# Variants of a minibinder against a RelE/ParE family toxin

The binder covered a mixed surface on its target, a RelE/ParE family toxin of a type II toxin-antitoxin system. A strand and a neighbouring helix formed a hydrophobic patch there, bordered by acidic and basic side chains. All structures and binding effects described here were computed, not measured.

Target sequence: MNFRLYMDPTIHAVYATLPDKARDRVARFLLDSLTDPRAASAPYGDVDDGVMRLWASGDLAVVLLVGDATKTVTVLGITYAGLD

Starting binder, 94 residues: MSKETNEFIVKVLENIGKASVKAVKKQAKKGSGSSKTEKKVFKLLKLTAIVYAKGYDSIANVVAGLLKRKAKEGKLDDEELLDKIEKVLESIVN

Predicted structure:
């Protein structure tokens, strides 16, 4: 059963301003995370609480909050370090 | 898929968040008879419109943007990607 994606307007604005190829990479990750958010990501911090997740790919990092009871994946942050 | 069909798909996607589900379904029906890939893409347009209407704007915006870029690039033949989108959208609609 798939998760529901939540991305507040501030995070959505960051997502929307990414270069096209970076935005496509994030979009593909978000689709994967809705099927199985833990399989698509790694623990965010030193302690794996299963809730705070990190996906890092090249110059991109995305932080997720996984809510099992609510079946939600919330995007908490998107960082893009591209120089072009 | 033809250049004209890709341009039509882009135009639908540019307005899909504002269009009624009925309007999108009508347009998708007109375009849906050519190929298996084309039929799937028009199905995804209809599903995306429904997902917008249900208030799931976050994933609908992500999907619409991705489909629009692929249509502009002439790369709406990525079956793995289309299947992935379909599974996510259907889980919301059903």
């Amino acid at each position: 059963m798939n998760f529901r994606l939540y991305m507040d307007p501030t995070i959505h604005a960051v997502y929307a301003t990414l270069p096209d190829k970076a935005r496509d990479r994030v979009a593909r990750f978000l689709l994967d995370s809705l099927t199985d958010p833990r399989a698509a990501s790694a623990p965010y911090g030193d302690v794996d609480d299963g809730v705070m997740r990190l996906w890092a790919s090249g110059d991109l990092a995305v932080v997720l909050l996984v809510g099992d009871a609510t079946k939600t994946v919330t995007v908490l942050g998107i960082t893009y370090a591209g120089l072009d | 898929m033809s250049k004209e069909t890709n341009e039509f798909i882009v135009k639908v996607l540019e307005n899909i968040g504002k269009a009624s589900v009925k309007a999108v379904k009508k347009q998708a029906k007109k375009g849906s008879g050519s190929s298996k890939t084309e039929k799937k893409v028009f199905k995804l347009l209809k599903l995306t419109a429904i997902v917008y209407a249900k208030g799931y704007d976050s994933i609908a915006n992500v999907v619409a943007g991705l489909l629009k870029r692929k249509a502009k690039e002439g790369k709406l033949d990525d079956e793995e990607l289309l299947d992935k989108i379909e599974k996510v959208l259907e889980s919301i609609v059903n």

The binder's fourth helix ran from target Leu5 past Ala27 to Asp20 and Asp24, while its fifth lay against target Arg28 and Leu31. Each mutant was built on and compared with the baseline, the best design so far. Residues belong to the binder unless marked as the target's.

## Lysine 84 to aspartate, lysine 87 to glutamate, serine 91 to methionine

Together, these changes were predicted to impair binding. Lys84 had touched target Leu31 and paired with target Asp32, Ser91 had hydrogen-bonded to target Asn2, and Lys87 had lacked a steady partner. The mutant could not be placed reliably, so repulsion between Asp84 and target Asp32 was only a possible cause.

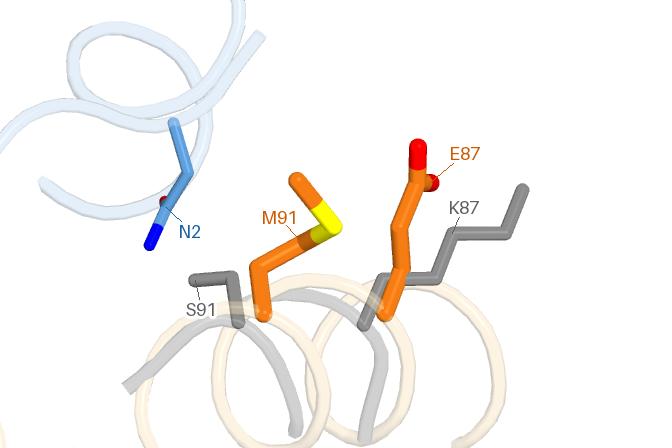
Serine 91 to methionine and lysine 87 to glutamate near target Asn2, with old side chains gray, new ones orange and target residues blue. In every panel, a dashed line is a polar contact in that particular model; only those that persist from model to model count as bonds in the text.

## Glutamate 73 to arginine, lysine 75 to glutamate

Predicted binding was greatly improved by these charge reversals, and both entered the baseline. Glu73 had sat near the like-charged target Asp24. Arg73 formed a salt bridge with it, though it also rested against the positive target Lys21. Glu75 paired with that lysine, where Lys75 had made no lasting contact. Better charge matching probably explained the joint gain.

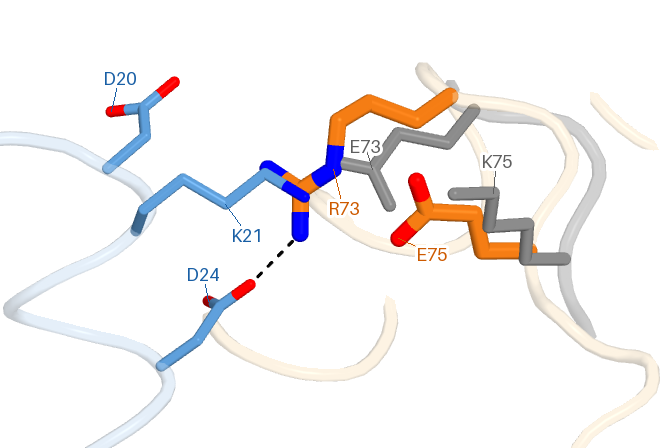
Glutamate 73 to arginine and lysine 75 to glutamate, with target Asp20, Lys21 and Asp24.

## Lysine 70 to leucine

Leucine here was predicted to improve binding and was kept. Lys70, on the fourth helix, had paired with target Asp24 but lay close to target Arg28; Leu70 only grazed the aspartate. Relief of repulsion may have outweighed losing the salt bridge and some packing by Lys84.

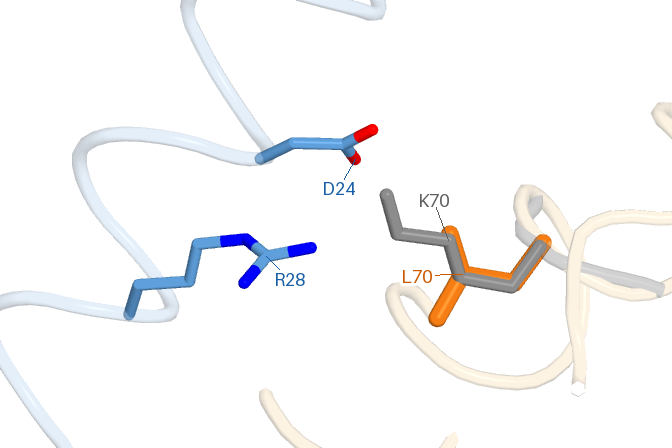
Lysine 70 to leucine, with target Asp24 and Arg28.

## Arginine 73 to methionine

Predicted binding was reduced with methionine, so arginine stayed. Met73 kept neither the salt bridge to target Asp24 nor the packing against target Lys21, suggesting that a long side chain without charge was insufficient here.

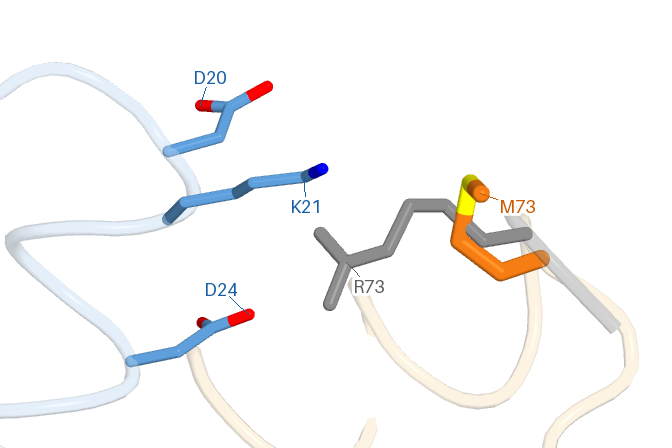
Arginine 73 to methionine, with target Asp20, Lys21 and Asp24.

## Valine 63 to tryptophan

This change was predicted to impair binding severely. Val63, on the fourth helix, had only brushed target Leu31. The mutant gave no trustworthy model of the complex, but the bulky indole may have lacked room.

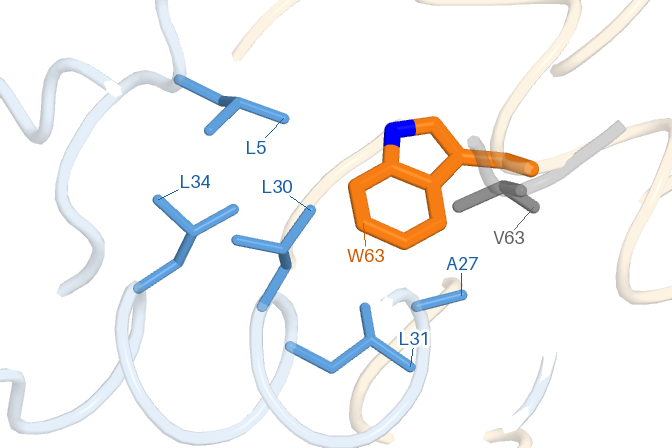
Valine 63 to tryptophan, with target Leu5, Leu31 and Leu34.

## Valine 62 to alanine

With alanine, predicted binding was sharply reduced. Val62 had nestled against target Tyr15 and Ala27, which Ala62 scarcely reached. Removing two methyl groups probably left a gap in the hydrophobic centre of the interface.

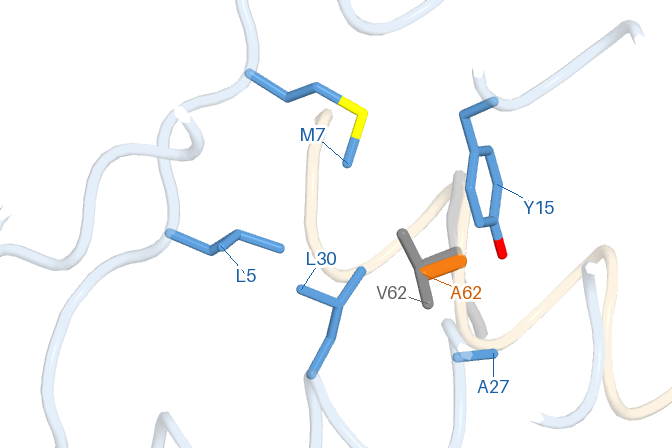
Valine 62 to alanine, with target Tyr15 and Ala27.

## Serine 58 to aspartate

Aspartate was predicted to improve binding and joined the baseline. Like serine, it touched target Leu5 and hydrogen-bonded to the backbone of target Met7, but it added packing against target Tyr6 and Met7. A carboxylate accepts hydrogen bonds well, which may have suited the end of this strand.

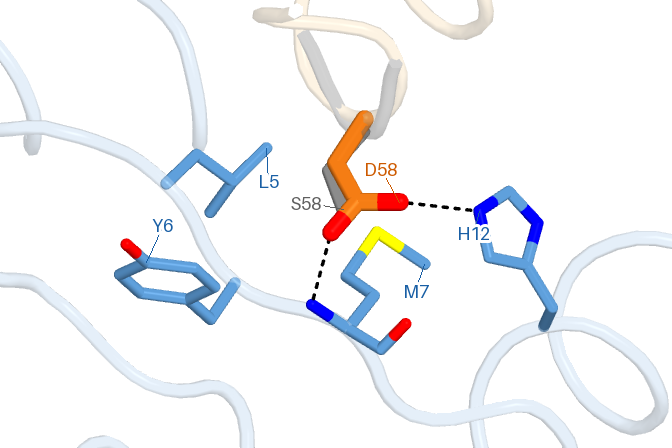
Serine 58 to aspartate, with target Leu5, Tyr6 and Met7.

## Arginine 69 to histidine, arginine 73 to tyrosine

Replacing both arginines greatly reduced predicted binding. Each had formed a salt bridge with target Asp24, whereas His69 rested on target Asp20 and Tyr73 hardly touched it. The largely neutral rings presumably left this acidic patch without a countercharge.

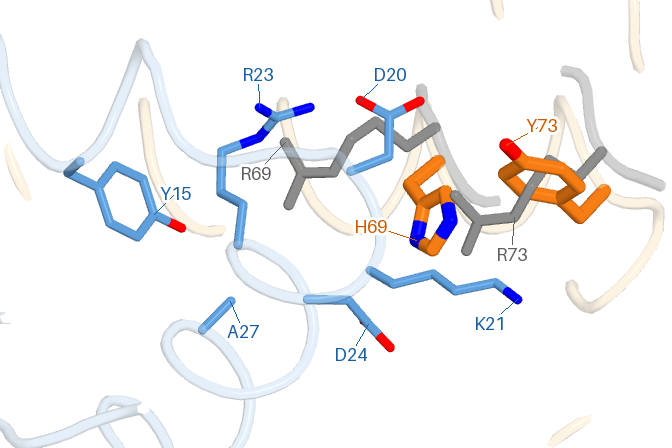
Arginine 69 to histidine and arginine 73 to tyrosine, with target Asp20, Arg23 and Asp24.

## Tyrosine 56 to glutamate, aspartate 58 to asparagine

Predicted binding was essentially unchanged, and neither change was kept. Glu56, in a loop, added a salt bridge to tyrosine's packing against target Arg4, but Gly55 lost its backbone hydrogen bond to that residue. Asn58 hydrogen-bonded to the target backbone at Leu5 instead of Met7. Gains and losses may have cancelled.

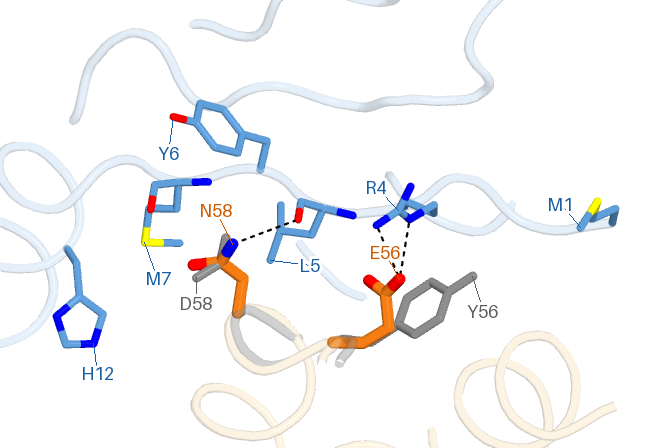
Tyrosine 56 to glutamate and aspartate 58 to asparagine, with target Arg4, Leu5 and Met7.

## Aspartate 58 to leucine, isoleucine 59 to tryptophan, arginine 69 to tyrosine

This combination was predicted to impair binding heavily. Asp58 had bonded to the target backbone, Ile59 had lain against target Leu5 and Leu34, and Arg69 had paired with target Asp24. No dependable arrangement emerged for the mutant, so lost polar bonds could not be distinguished from crowding.

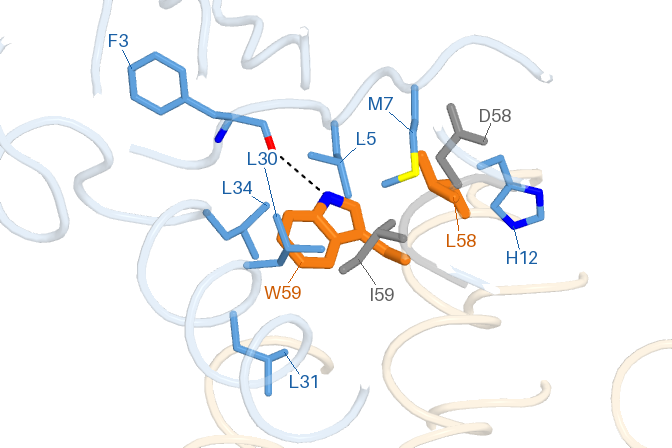
Aspartate 58 to leucine and isoleucine 59 to tryptophan, with target Leu5, Met7 and Leu34.

## Tyrosine 56 to glutamate

On its own, this change left predicted binding about the same and was not adopted. Glu56 again gained a salt bridge to target Arg4 while the Gly55 hydrogen bond disappeared, apparently an even trade.

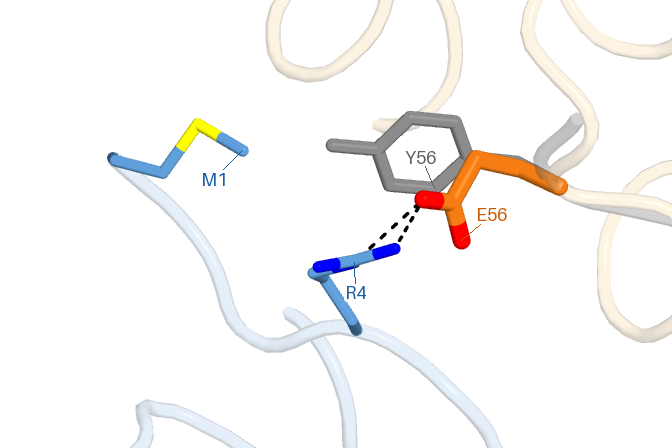
Tyrosine 56 to glutamate, with target Met1 and Arg4.

## Asparagine 61 to serine, valine 62 to phenylalanine

Predicted binding was much reduced in this mutant. Ser61 gave up a faint contact with target His12. Phe62 kept valine's partners and also reached target Leu5, Leu30 and Leu31, but Asp58 shifted from target Tyr6 and Met7 toward target Arg4. The ring may have displaced the helix despite touching more residues.

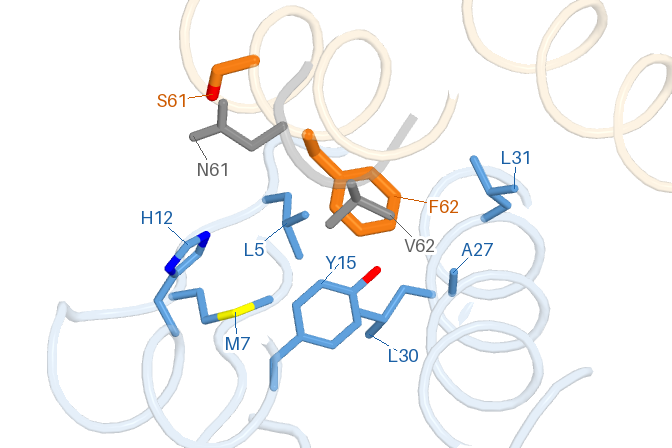
Asparagine 61 to serine and valine 62 to phenylalanine, with target His12, Tyr15, Ala27 and Leu30.

## Glutamate 38 to threonine, tyrosine 56 to histidine

These changes made no appreciable difference to predicted binding, and the baseline stood. Position 38, on the third helix, had no steady target contact in either form. His56 lay against target Arg4 as tyrosine had, and Val88 gained contact with target Leu34 without evident benefit.

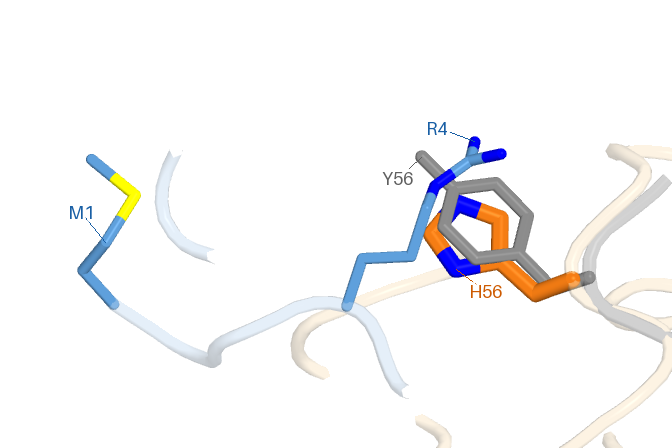
Tyrosine 56 to histidine, with target Met1 and Arg4.

## Tyrosine 56 to aspartate, aspartate 58 to methionine, arginine 73 to glycine

The three changes were predicted to impair binding greatly. Asp56 paired with target Arg4, but Met58 lacked the hydrogen bond to target Met7, and Gly73 lacked the salt bridge to target Asp24. Asp78 also lost its pairing with target Arg28. Any of these losses could have contributed, as could glycine's tendency to loosen helices.

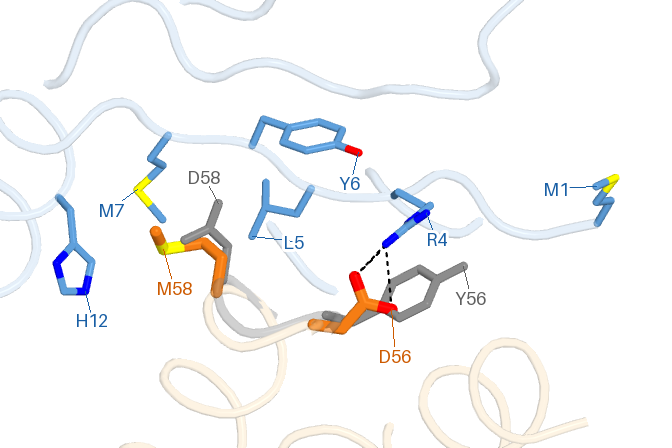
Tyrosine 56 to aspartate and aspartate 58 to methionine, with target Arg4, Met7 and His12.

## Arginine 73 to histidine

Histidine sharply reduced predicted binding. Shorter than arginine and mostly uncharged, it made no stable target contact, and Leu66 lost its packing against target Ala27. The result again pointed to the salt bridge with target Asp24.

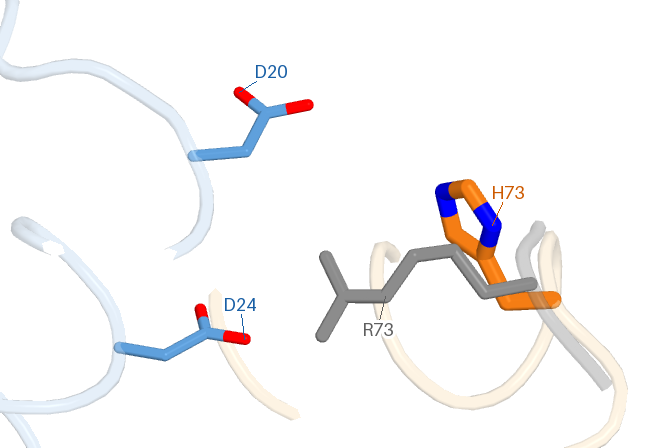
Arginine 73 to histidine, with target Asp20 and Asp24.

## Valine 62 to methionine, lysine 87 to threonine

This pair was predicted to impair binding. Met62 reached target Leu5, Leu30 and Leu31 but lost valine's contact with target Tyr15, while Gly55 and Asp58 also lost contacts. Position 87 only skimmed the target's N-terminus either way, making a poorer fit at 62 the likelier cause.

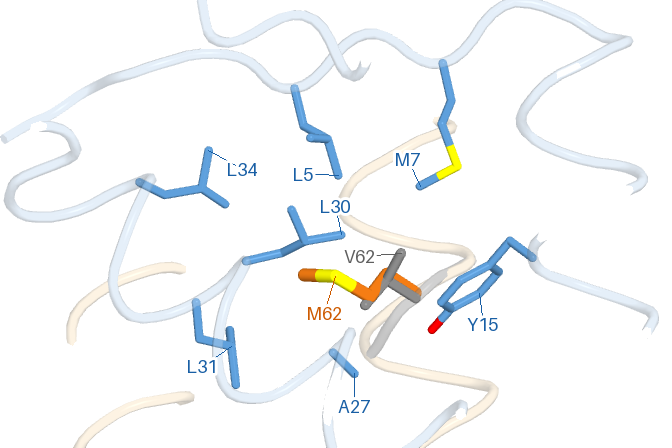
Valine 62 to methionine, with target Tyr15, Ala27, Leu30 and Leu31.

## Leucine 66 to methionine, arginine 69 to lysine

Predicted binding was greatly reduced, although both changes were conservative. Leu66 had covered target Asp24 and Ala27, and Arg69 had lain along target Asp20 and Arg23 while pairing with target Asp24. The mutant's placement was too uncertain for contacts to explain the loss.

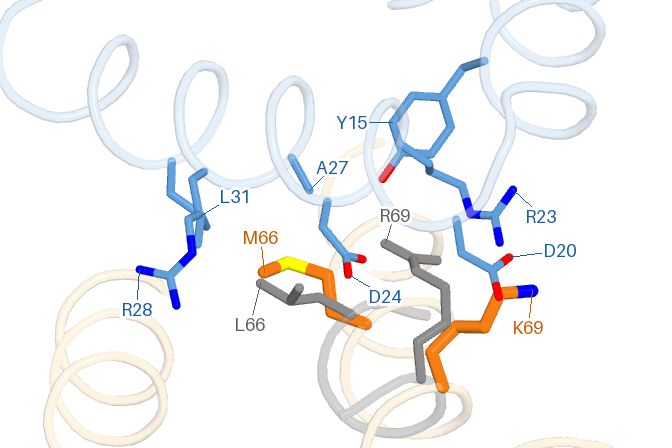
Leucine 66 to methionine and arginine 69 to lysine, with target Asp20, Asp24 and Ala27.

## Phenylalanine 8 to tyrosine, tyrosine 56 to glutamate, isoleucine 59 to leucine

This mutant was predicted to improve binding and became the baseline. Position 8, on the first helix, had no steady target contact before or after. Glu56 paired with target Arg4, again at the cost of the Gly55 hydrogen bond. Leu59 lightly touched target Leu5, Leu31 and Leu34, where Ile59 had packed against the first and last. Glu56 alone had been neutral, implicating the other changes or the combination, but the contacts did not explain the gain.

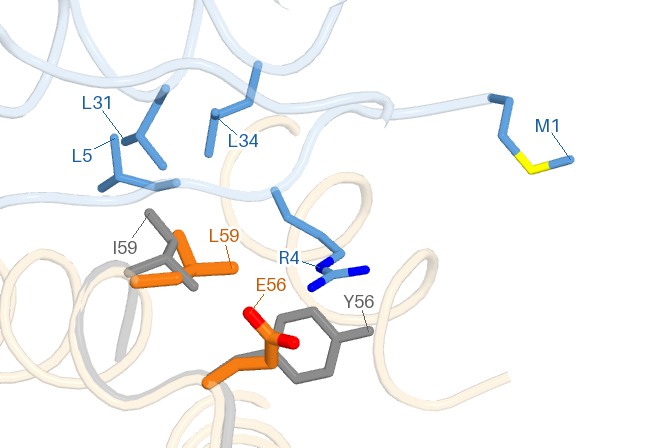
Tyrosine 56 to glutamate and isoleucine 59 to leucine, with target Arg4, Leu5, Leu31 and Leu34.

## What the target wanted from a binder

The best design carried Tyr8, Glu56, Asp58, Leu59, Leu70, Arg73 and Glu75. Its interface was confidently modelled, and predicted binding was greatly improved over the start.

Final binder: MSKETNEYIVKVLENIGKASVKAVKKQAKKGSGSSKTEKKVFKLLKLTAIVYAKGEDDLANVVAGLLKRLAKRGELDDEELLDKIEKVLESIVN

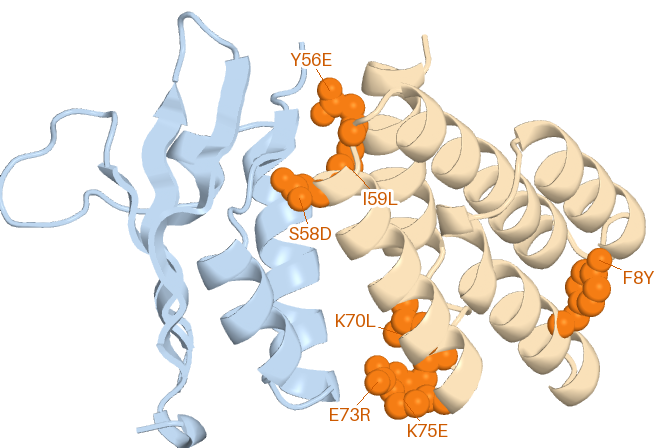
The final complex, with the target pale blue, the binder pale orange and side chains differing from the start as orange spheres.

The predictions favored a fourth helix matched to three regions of the target. By the strand, position 58 suited a short hydrogen-bonding side chain: aspartate outranked serine, and asparagine was tolerated alongside Glu56. In the hydrophobic centre, valine at 62 fitted target Tyr15 and Ala27, with Leu66 nearby. At the acidic end, arginines at 69 and 73 paired with target Asp24, and leucine outranked lysine at 70, near target Arg28.

In support, Ile85 and Val88 covered target Leu31, Asp78 paired with target Arg28, and Lys84 with target Asp32. Position 56 accepted either glutamate or an aromatic ring. The predictions disfavored replacing Arg73, shrinking Val62 and placing tryptophan at 63, as well as combinations that enlarged Val62, replaced Arg69, made position 58 hydrophobic or made position 84 acidic.